Design review of a nanobody against a Pseudomonadota thioredoxin family protein

Target sequence, possibly one domain of the protein: MMSVQAINQQQFTELQTLKQGVQLYRFWAPWCPPCRAMGPIYEQVAEMLGTKALFGEVNVDEEPTLSAAHAIRSIPTLVIYKDGSEVKRFSGLMNAKDLQALTEQYL

Starting nanobody, numbered sequentially like the target: EVQLVESGGGLVQAGGSLGLSCSASGLPFIYATMGWYRQAPGKQREFVARINGFGSTNYADTVKGRFTISRDNAKNTVYLQMNSLKPEDTAVYYCSSKLFNRPEYWGQGTLVTVSS

Nothing was tested at the bench, and all structures and effects on binding are a model's predictions.

Variant 1. After p.Tyr31Trp, predicted binding to the target was reduced relative to the starting design, the first incumbent. The edit replaced a phenol in CDR1 with a larger indole that has no hydroxyl. Neither form had a reliably modelled position on the target, so no contact could account for the drop. The edit was discarded.

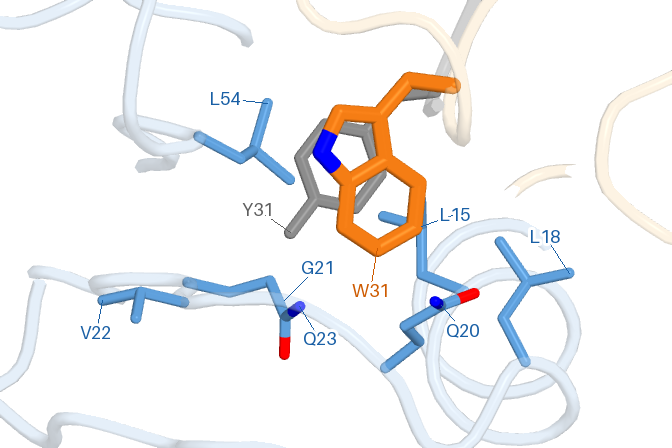
Binder edit p.Tyr31Trp, with the old side chain in gray, the new one in orange and target residues, including Leu15, Leu18 and Gln23, in blue. The close-ups each come from a single predicted structure, whose polar contacts are dashed; a bond that most other predictions lack is treated as absent in the text.

Variant 2. The edit p.Arg102Phe likely made the binder neither tighter nor looser than the incumbent. It exchanged a flexible, positively charged side chain in CDR3 for a neutral aromatic ring. The binding geometry was uncertain both before and after, which left little to learn about the position. Arg102 stayed.

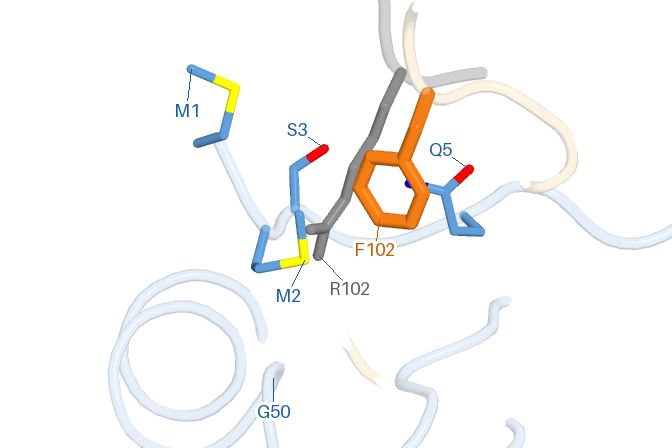
Binder edit p.Arg102Phe, shown with target Met1, Met2, Ser3, Gln5 and Gly50.

Variant 3. Versus the incumbent, p.Gly26Trp/p.Tyr31Phe was probably the weaker binder. Both edits lay in CDR1, where one put a bulky ring in place of a flexible glycine and the other removed the tyrosine hydroxyl. The model again failed to settle on a complex, and the cost could not be assigned to either edit. Neither was kept.

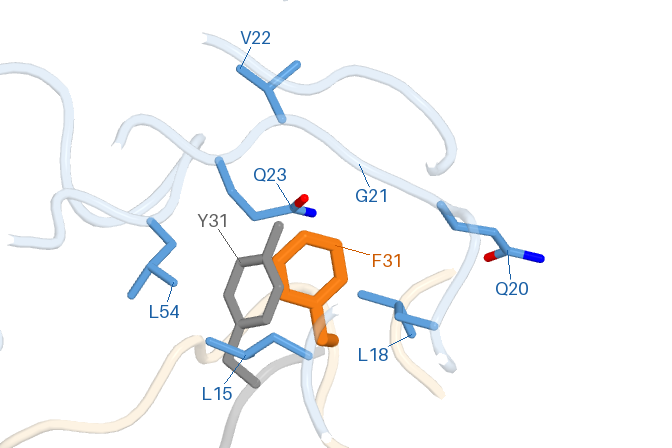
Binder edit p.Tyr31Phe, shown with target Leu15, Leu18, Gln20, Val22 and Gln23.

Variant 4. Against the target, the p.Pro28Glu/p.Asn101Leu form was predicted to perform worse than the incumbent. CDR1 traded a rigid proline for a negative charge, while CDR3 traded a polar amide for a hydrophobic side chain of similar size. With no dependable placement for either design, contacts offered no explanation. The starting sequence remained the incumbent.

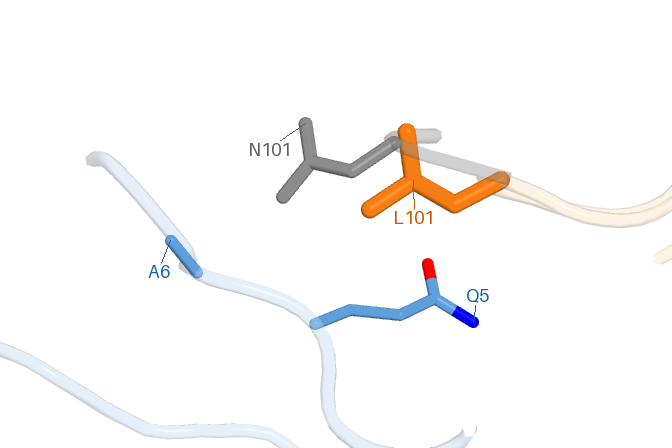
Binder edit p.Asn101Leu, shown with target Gln5 and Ala6.

Variant 5. For p.Pro28Val/p.Gly53Met, computed affinity was far higher than the incumbent's, and the nanobody now took up a well-defined position. In CDR1, Val28 lay against the target loop of Thr51, Lys52 and Ala53 and formed a backbone-to-backbone hydrogen bond with Thr51. In CDR2, Met53 rested against Glu14 and Leu15 of a target helix.

Both edits had a plausible benefit. Valine has the backbone NH that proline lacks, along with a compact nonpolar side chain, though a free NH had not been enough in the Glu28 variant. Methionine offered a flexible hydrophobic surface where glycine had none. Their shares of the gain could not be separated, and both were carried into the new incumbent.

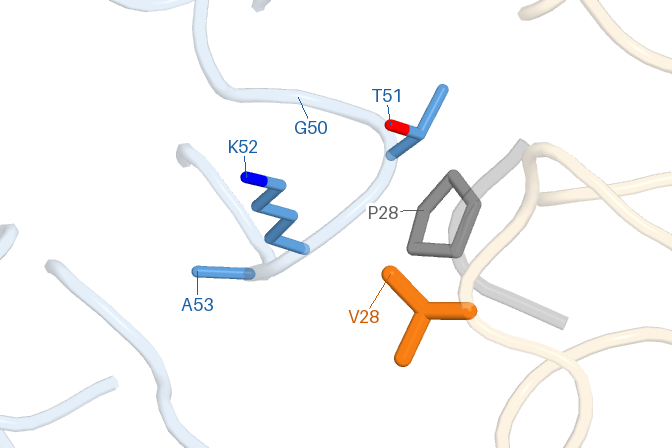
Binder edit p.Pro28Val, shown with target Gly50, Thr51, Lys52 and Ala53.

Variant 6. With p.Phe54Leu, predicted binding improved. In CDR2, the binder's Phe54 had lain across target Glu14, Thr17 and Leu18. The smaller leucine kept Thr17 and Leu18 but gave up Glu14, and over in CDR3 the backbone of binder Asn101 gained a hydrogen bond to target Gln5. An aliphatic side chain may have fitted this helix surface more comfortably than a flat ring, letting the rest of the nanobody settle. This variant became the incumbent.

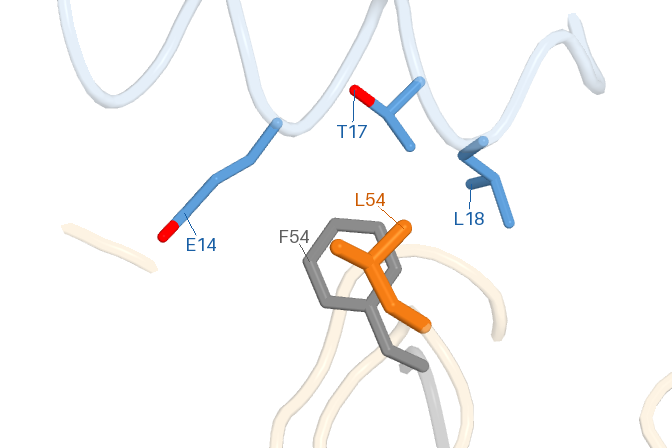
Binder edit p.Phe54Leu, shown with target Glu14, Thr17 and Leu18.

Variant 7. The edits p.Gly26Ser/p.Ile30Gln/p.Tyr31Ser likely made the binder much looser, and the model could no longer place it with confidence. All three were in CDR1. In the incumbent, Gly26 only grazed target Thr51 and Ile30 leaned on Gln20, but Tyr31 did much more. It nestled among target Leu15, Leu18, Gln23 and Leu54, hydrogen bonding to Gln23 and to the backbone of Gln20 and Val22. Serine has a hydroxyl but neither the reach nor the ring to do that job. This made position 31 the main suspect, although the edits were not separated. All were dropped.

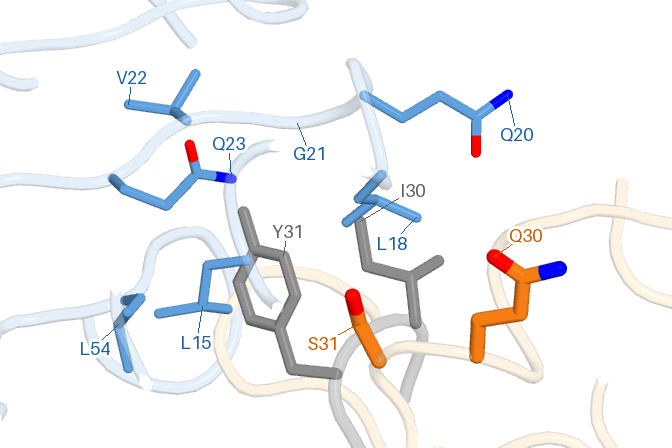
Binder edits p.Ile30Gln/p.Tyr31Ser, shown with target Leu15, Leu18, Gln20, Val22, Gln23 and Leu54.

Variant 8. Versus the incumbent, p.Tyr31Gly/p.Phe100His was probably by far the weaker binder. Phe100 in CDR3 had sat against target Gln5, Gln11, Leu15 and Leu54, sharing the two leucines with binder Tyr31. Glycine removed one ring altogether, and histidine made the other smaller and more polar. No trustworthy complex remained, plausibly because the hydrophobic patch had lost cover from both loops at once. The incumbent stood.

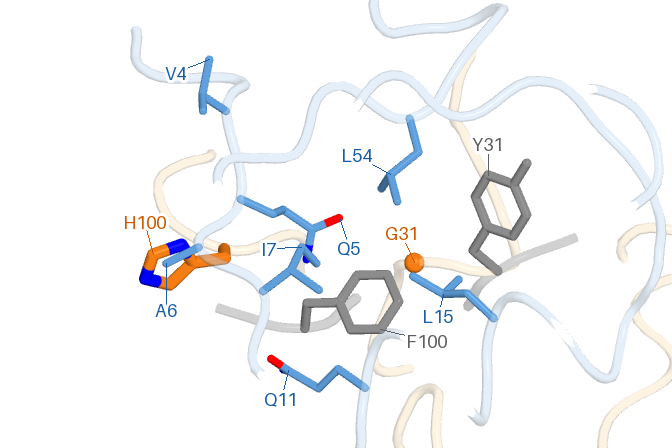
Binder edits p.Tyr31Gly/p.Phe100His, shown with target Gln5, Ile7, Gln11, Leu15 and Leu54.

Variant 9. Tried again on the incumbent's new background, the p.Arg102Phe form was predicted to perform on a par with it. Arg102 had touched target Gln5, whereas the phenylalanine also reached Met2 and Ser3 in the N-terminal segment. The wider contact brought no clear benefit, perhaps because a chain end is often mobile and offers little shelter to a ring. The edit was not adopted at this point.

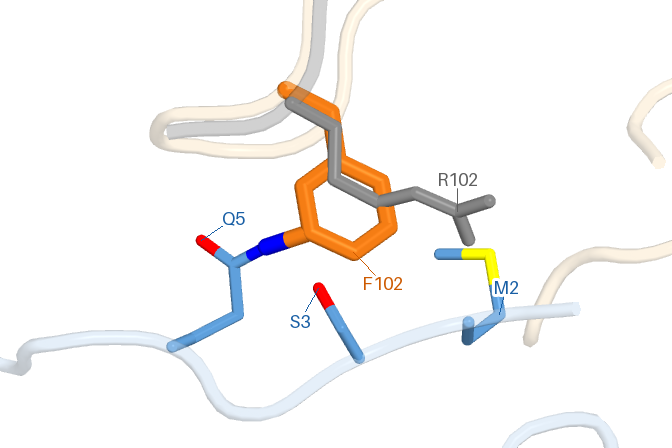
Binder edit p.Arg102Phe, shown with target Met2, Ser3 and Gln5.

Variant 10. For p.Met53Ile/p.Phe100Trp, computed affinity was far lower than the incumbent's. The complex was still defined, but each edited residue lost a partner. Ile53 retained target Glu14 and lost Leu15, while Trp100 retained Gln11, Leu15 and Leu54 and lost Gln5. The shorter, branched isoleucine may have lacked methionine's reach, and the larger indole may have sat awkwardly in the space phenylalanine had filled. Either could have caused the decline, and neither was kept.

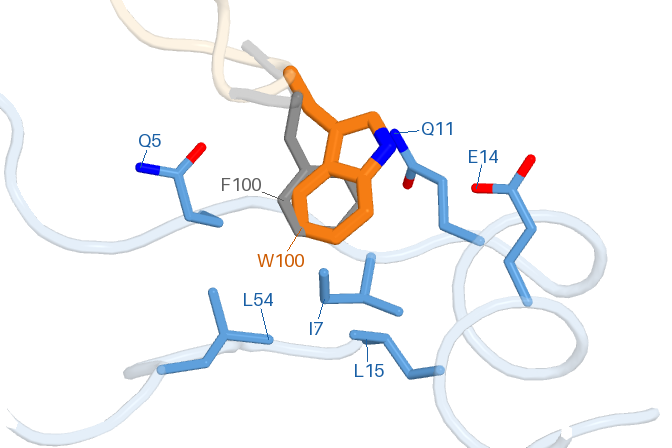
Binder edit p.Phe100Trp, shown with target Gln5, Gln11, Glu14, Leu15 and Leu54.

Variant 11. After p.Tyr31Trp/p.Phe100Arg/p.Pro103Ser, predicted binding was sharply reduced, and the nanobody's placement became uncertain. Tryptophan could not be expected to reproduce the hydrogen bonds of Tyr31, and arginine brought a charge to a position that had faced target Leu15 and Leu54. Pro103 in CDR3 had made no consistent contact, though replacing it could have loosened the loop. The individual costs were unresolved, and the variant was set aside.

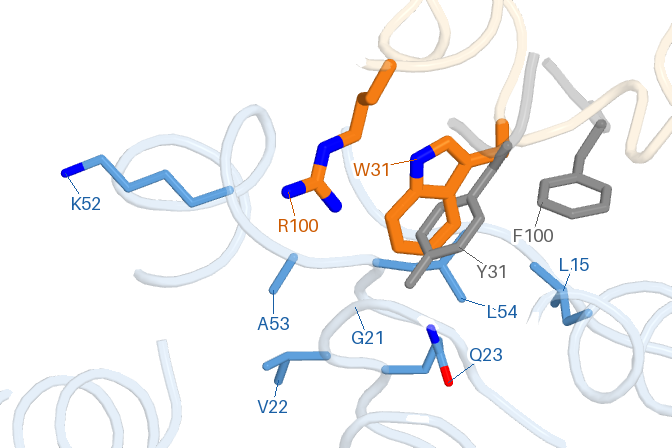
Binder edits p.Tyr31Trp/p.Phe100Arg, shown with target Leu15, Val22, Gln23 and Leu54.

Variant 12. On its own, p.Tyr31Leu likely made the binder much looser than the incumbent, and it left the model without a reliable complex. This was the cleanest evidence on position 31. Leucine is a reasonable partner for the target's leucines, but it is shorter than tyrosine and its side chain cannot hydrogen bond to Gln23 or to the backbone of Gln20 and Val22. The site appeared to need a ring with a polar tip, since hydrophobicity alone did not suffice. Tyr31 was retained.

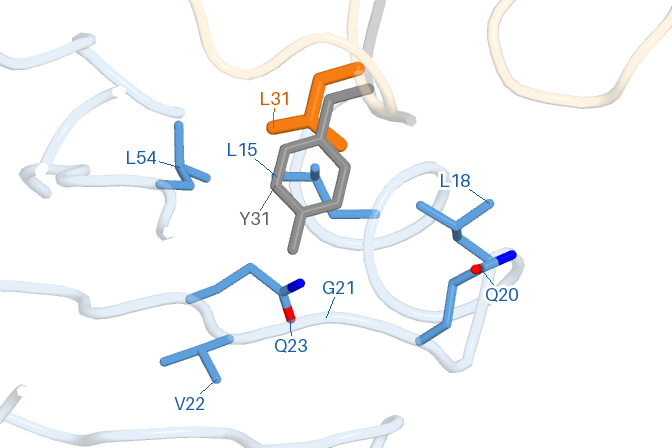
Binder edit p.Tyr31Leu, shown with target Leu15, Leu18, Gln20, Val22, Gln23 and Leu54.

Variant 13. Versus the incumbent, p.Leu27Ser/p.Ile30Asn/p.Tyr31Ile was probably a much weaker binder. Here the reworked CDR1 could still be placed. Ile31 kept contact with target Leu15, Leu18 and Leu54 but lost Gln23 and all the tyrosine's hydrogen bonds. Asn30 only brushed Leu18 and Gln20, where Ile30 had pressed against Gln20.

Leu27 had scarcely met target Thr51, whereas the variant showed backbone-to-backbone hydrogen bonds to it from both Ser27 and Val28. These evidently did not make up for the losses. The result agreed with a need for tyrosine's polar contacts, although the other edits may have contributed. None was carried forward.

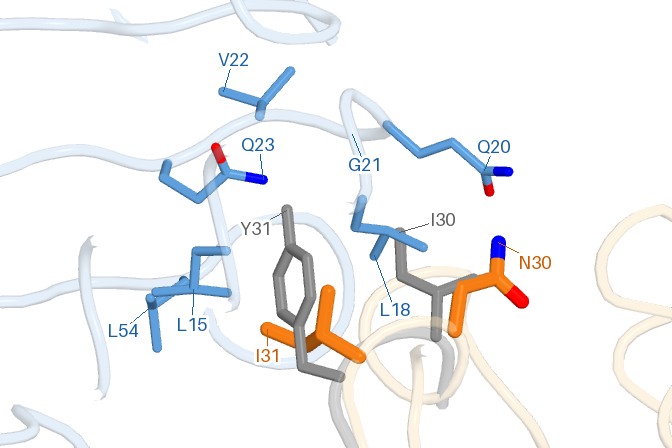
Binder edits p.Ile30Asn/p.Tyr31Ile, shown with target Leu15, Leu18, Gln20, Gln23 and Leu54.

Variant 14. Against the target, the p.Ala32Asn/p.Phe100Tyr/p.Arg102Phe form was predicted to perform better than the incumbent. Tyr100 kept the contacts with target Gln5, Gln11 and Leu15, exchanged Leu54 for Ile7, and added hydrogen bonds to Glu14 and the backbone of Gln11. Phe102 lay along target Met2, Ser3, Val4 and Gln5. Nearby, the backbone of binder Leu99 gained a hydrogen bond to Gln5, and binder Asn101 closed against the same residue. Position 32 in CDR1 made no lasting contact as either alanine or asparagine.

Because p.Arg102Phe alone had been neutral, the new hydroxyl at position 100 was the most appealing explanation, adding polar partners while preserving the ring. No variant isolated it, however, and an indirect effect of Asn32 or cooperation with Phe102 remained possible. All three edits entered the incumbent.

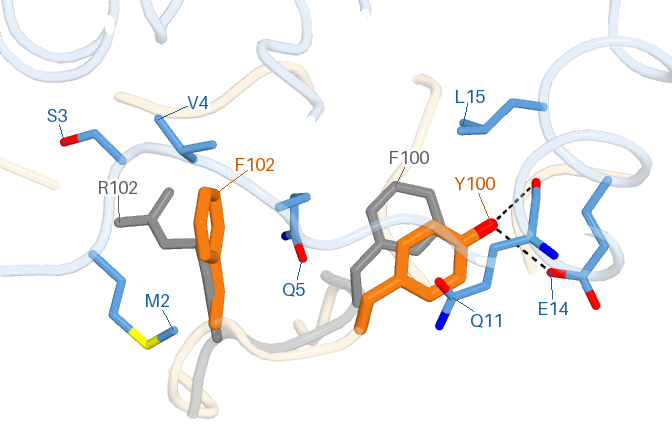
Binder edits p.Phe100Tyr/p.Arg102Phe, shown with target Met2, Ser3, Val4, Gln5, Gln11, Glu14 and Leu15.

Variant 15. For p.Leu27Val/p.Ile30Arg/p.Phe102Val, computed affinity was far lower than the incumbent's, and the nanobody shifted on the target. Val27, like the leucine before it, just skimmed target Thr51. Ile30 had fitted against Leu18 and Gln20, but Arg30 made only glancing contact with them and with Gly21. Val102 kept a faint touch on Met2 and Gln5 in place of the ring's broad contact.

The losses reached unedited residues too. Binder Leu99 lost its backbone hydrogen bond to Gln5, and Tyr100 lost both its contact with Gln5 and its hydrogen bond to the Gln11 backbone. This suggested that the side chains flanking the two tyrosines helped hold the binder in register, though no single edit could be blamed. The incumbent was unchanged.

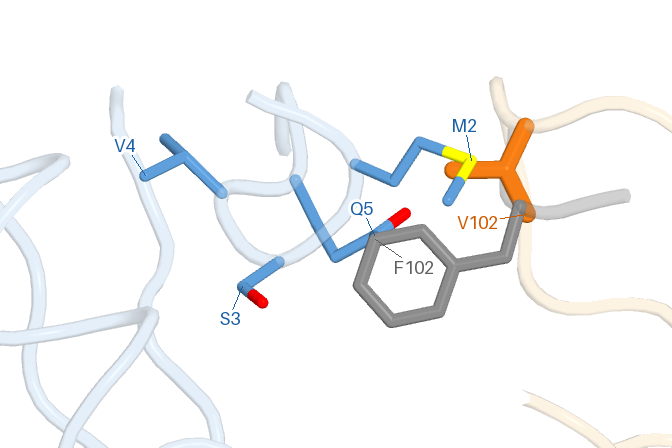
Binder edit p.Phe102Val, shown with target Met2, Ser3, Val4 and Gln5.

Variant 16. After p.Leu54Tyr/p.Leu99Lys/p.Phe102Leu, predicted binding was greatly reduced, and no convincing complex was found. The first edit returned a ring to the CDR2 position facing target Thr17 and Leu18, where leucine had already outperformed phenylalanine. The second put a charge at a CDR3 position that had bonded to Gln5 through its backbone, so any harm there was probably indirect. The third removed the ring that had lain along target Met2 to Gln5. Their effects could not be disentangled, and all were discarded.

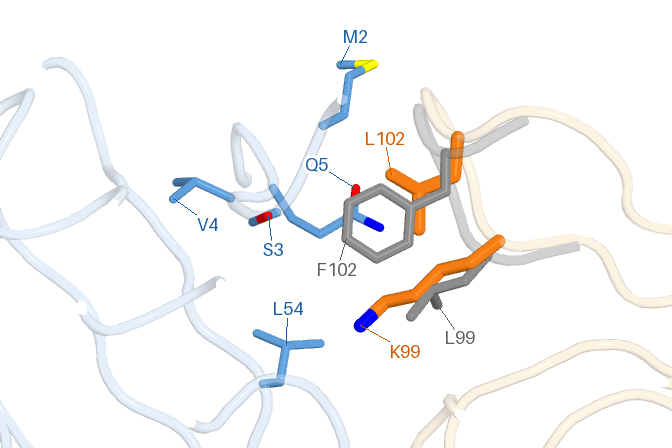
Binder edits p.Leu99Lys/p.Phe102Leu, with the variant superimposed on the earlier design's pose and shown with target Met2, Ser3, Val4, Gln5 and Leu54.

The best design overall was variant 14, which differed from the start by p.Pro28Val/p.Ala32Asn/p.Gly53Met/p.Phe54Leu/p.Phe100Tyr/p.Arg102Phe. It was predicted to bind far better than the starting nanobody, through a confidently modelled interface.

Final sequence: EVQLVESGGGLVQAGGSLGLSCSASGLVFIYNTMGWYRQAPGKQREFVARINMLGSTNYADTVKGRFTISRDNAKNTVYLQMNSLKPEDTAVYYCSSKLYNFPEYWGQGTLVTVSS

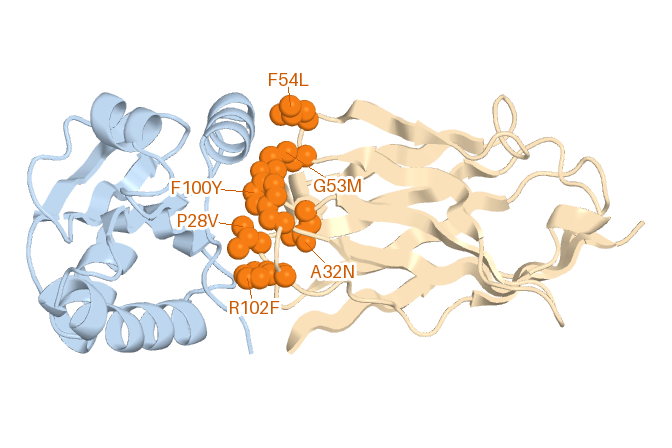
The whole final complex, with the target in pale blue, the binder in pale orange and the side chains that differ from the start as orange spheres.

For this target, the predictions favored covering the hydrophobic patch of Leu15, Leu18 and Leu54 while hydrogen bonding to its polar rim. Binder Tyr31 did both, reaching target Gln23 and the backbone of Gln20 and Val22, and every variant that replaced it fared worse. Position 100 favored a six-membered aromatic ring beside target Leu15, with tyrosine also able to bond to Glu14 and the Gln11 backbone.

Around those rings, the predictions favored moderately sized nonpolar side chains on the binder: Val28 against target Thr51 and Ala53, Ile30 against Leu18 and Gln20, Met53 against Glu14 and Leu15, and Leu54 against Thr17 and Leu18. In CDR3, the backbone of Leu99 and Asn101 held target Gln5. Phe102 covered the target's N-terminal segment, although it had offered no advantage over arginine when tried alone.

The clearest things to avoid were the loss of Tyr31 and a return to phenylalanine at binder position 54. On weaker evidence from combined edits, the predictions also disfavored polar or charged residues at 30, isoleucine at 53, tyrosine at 54, lysine at 99, histidine, tryptophan or arginine at 100, and aliphatic residues at 102.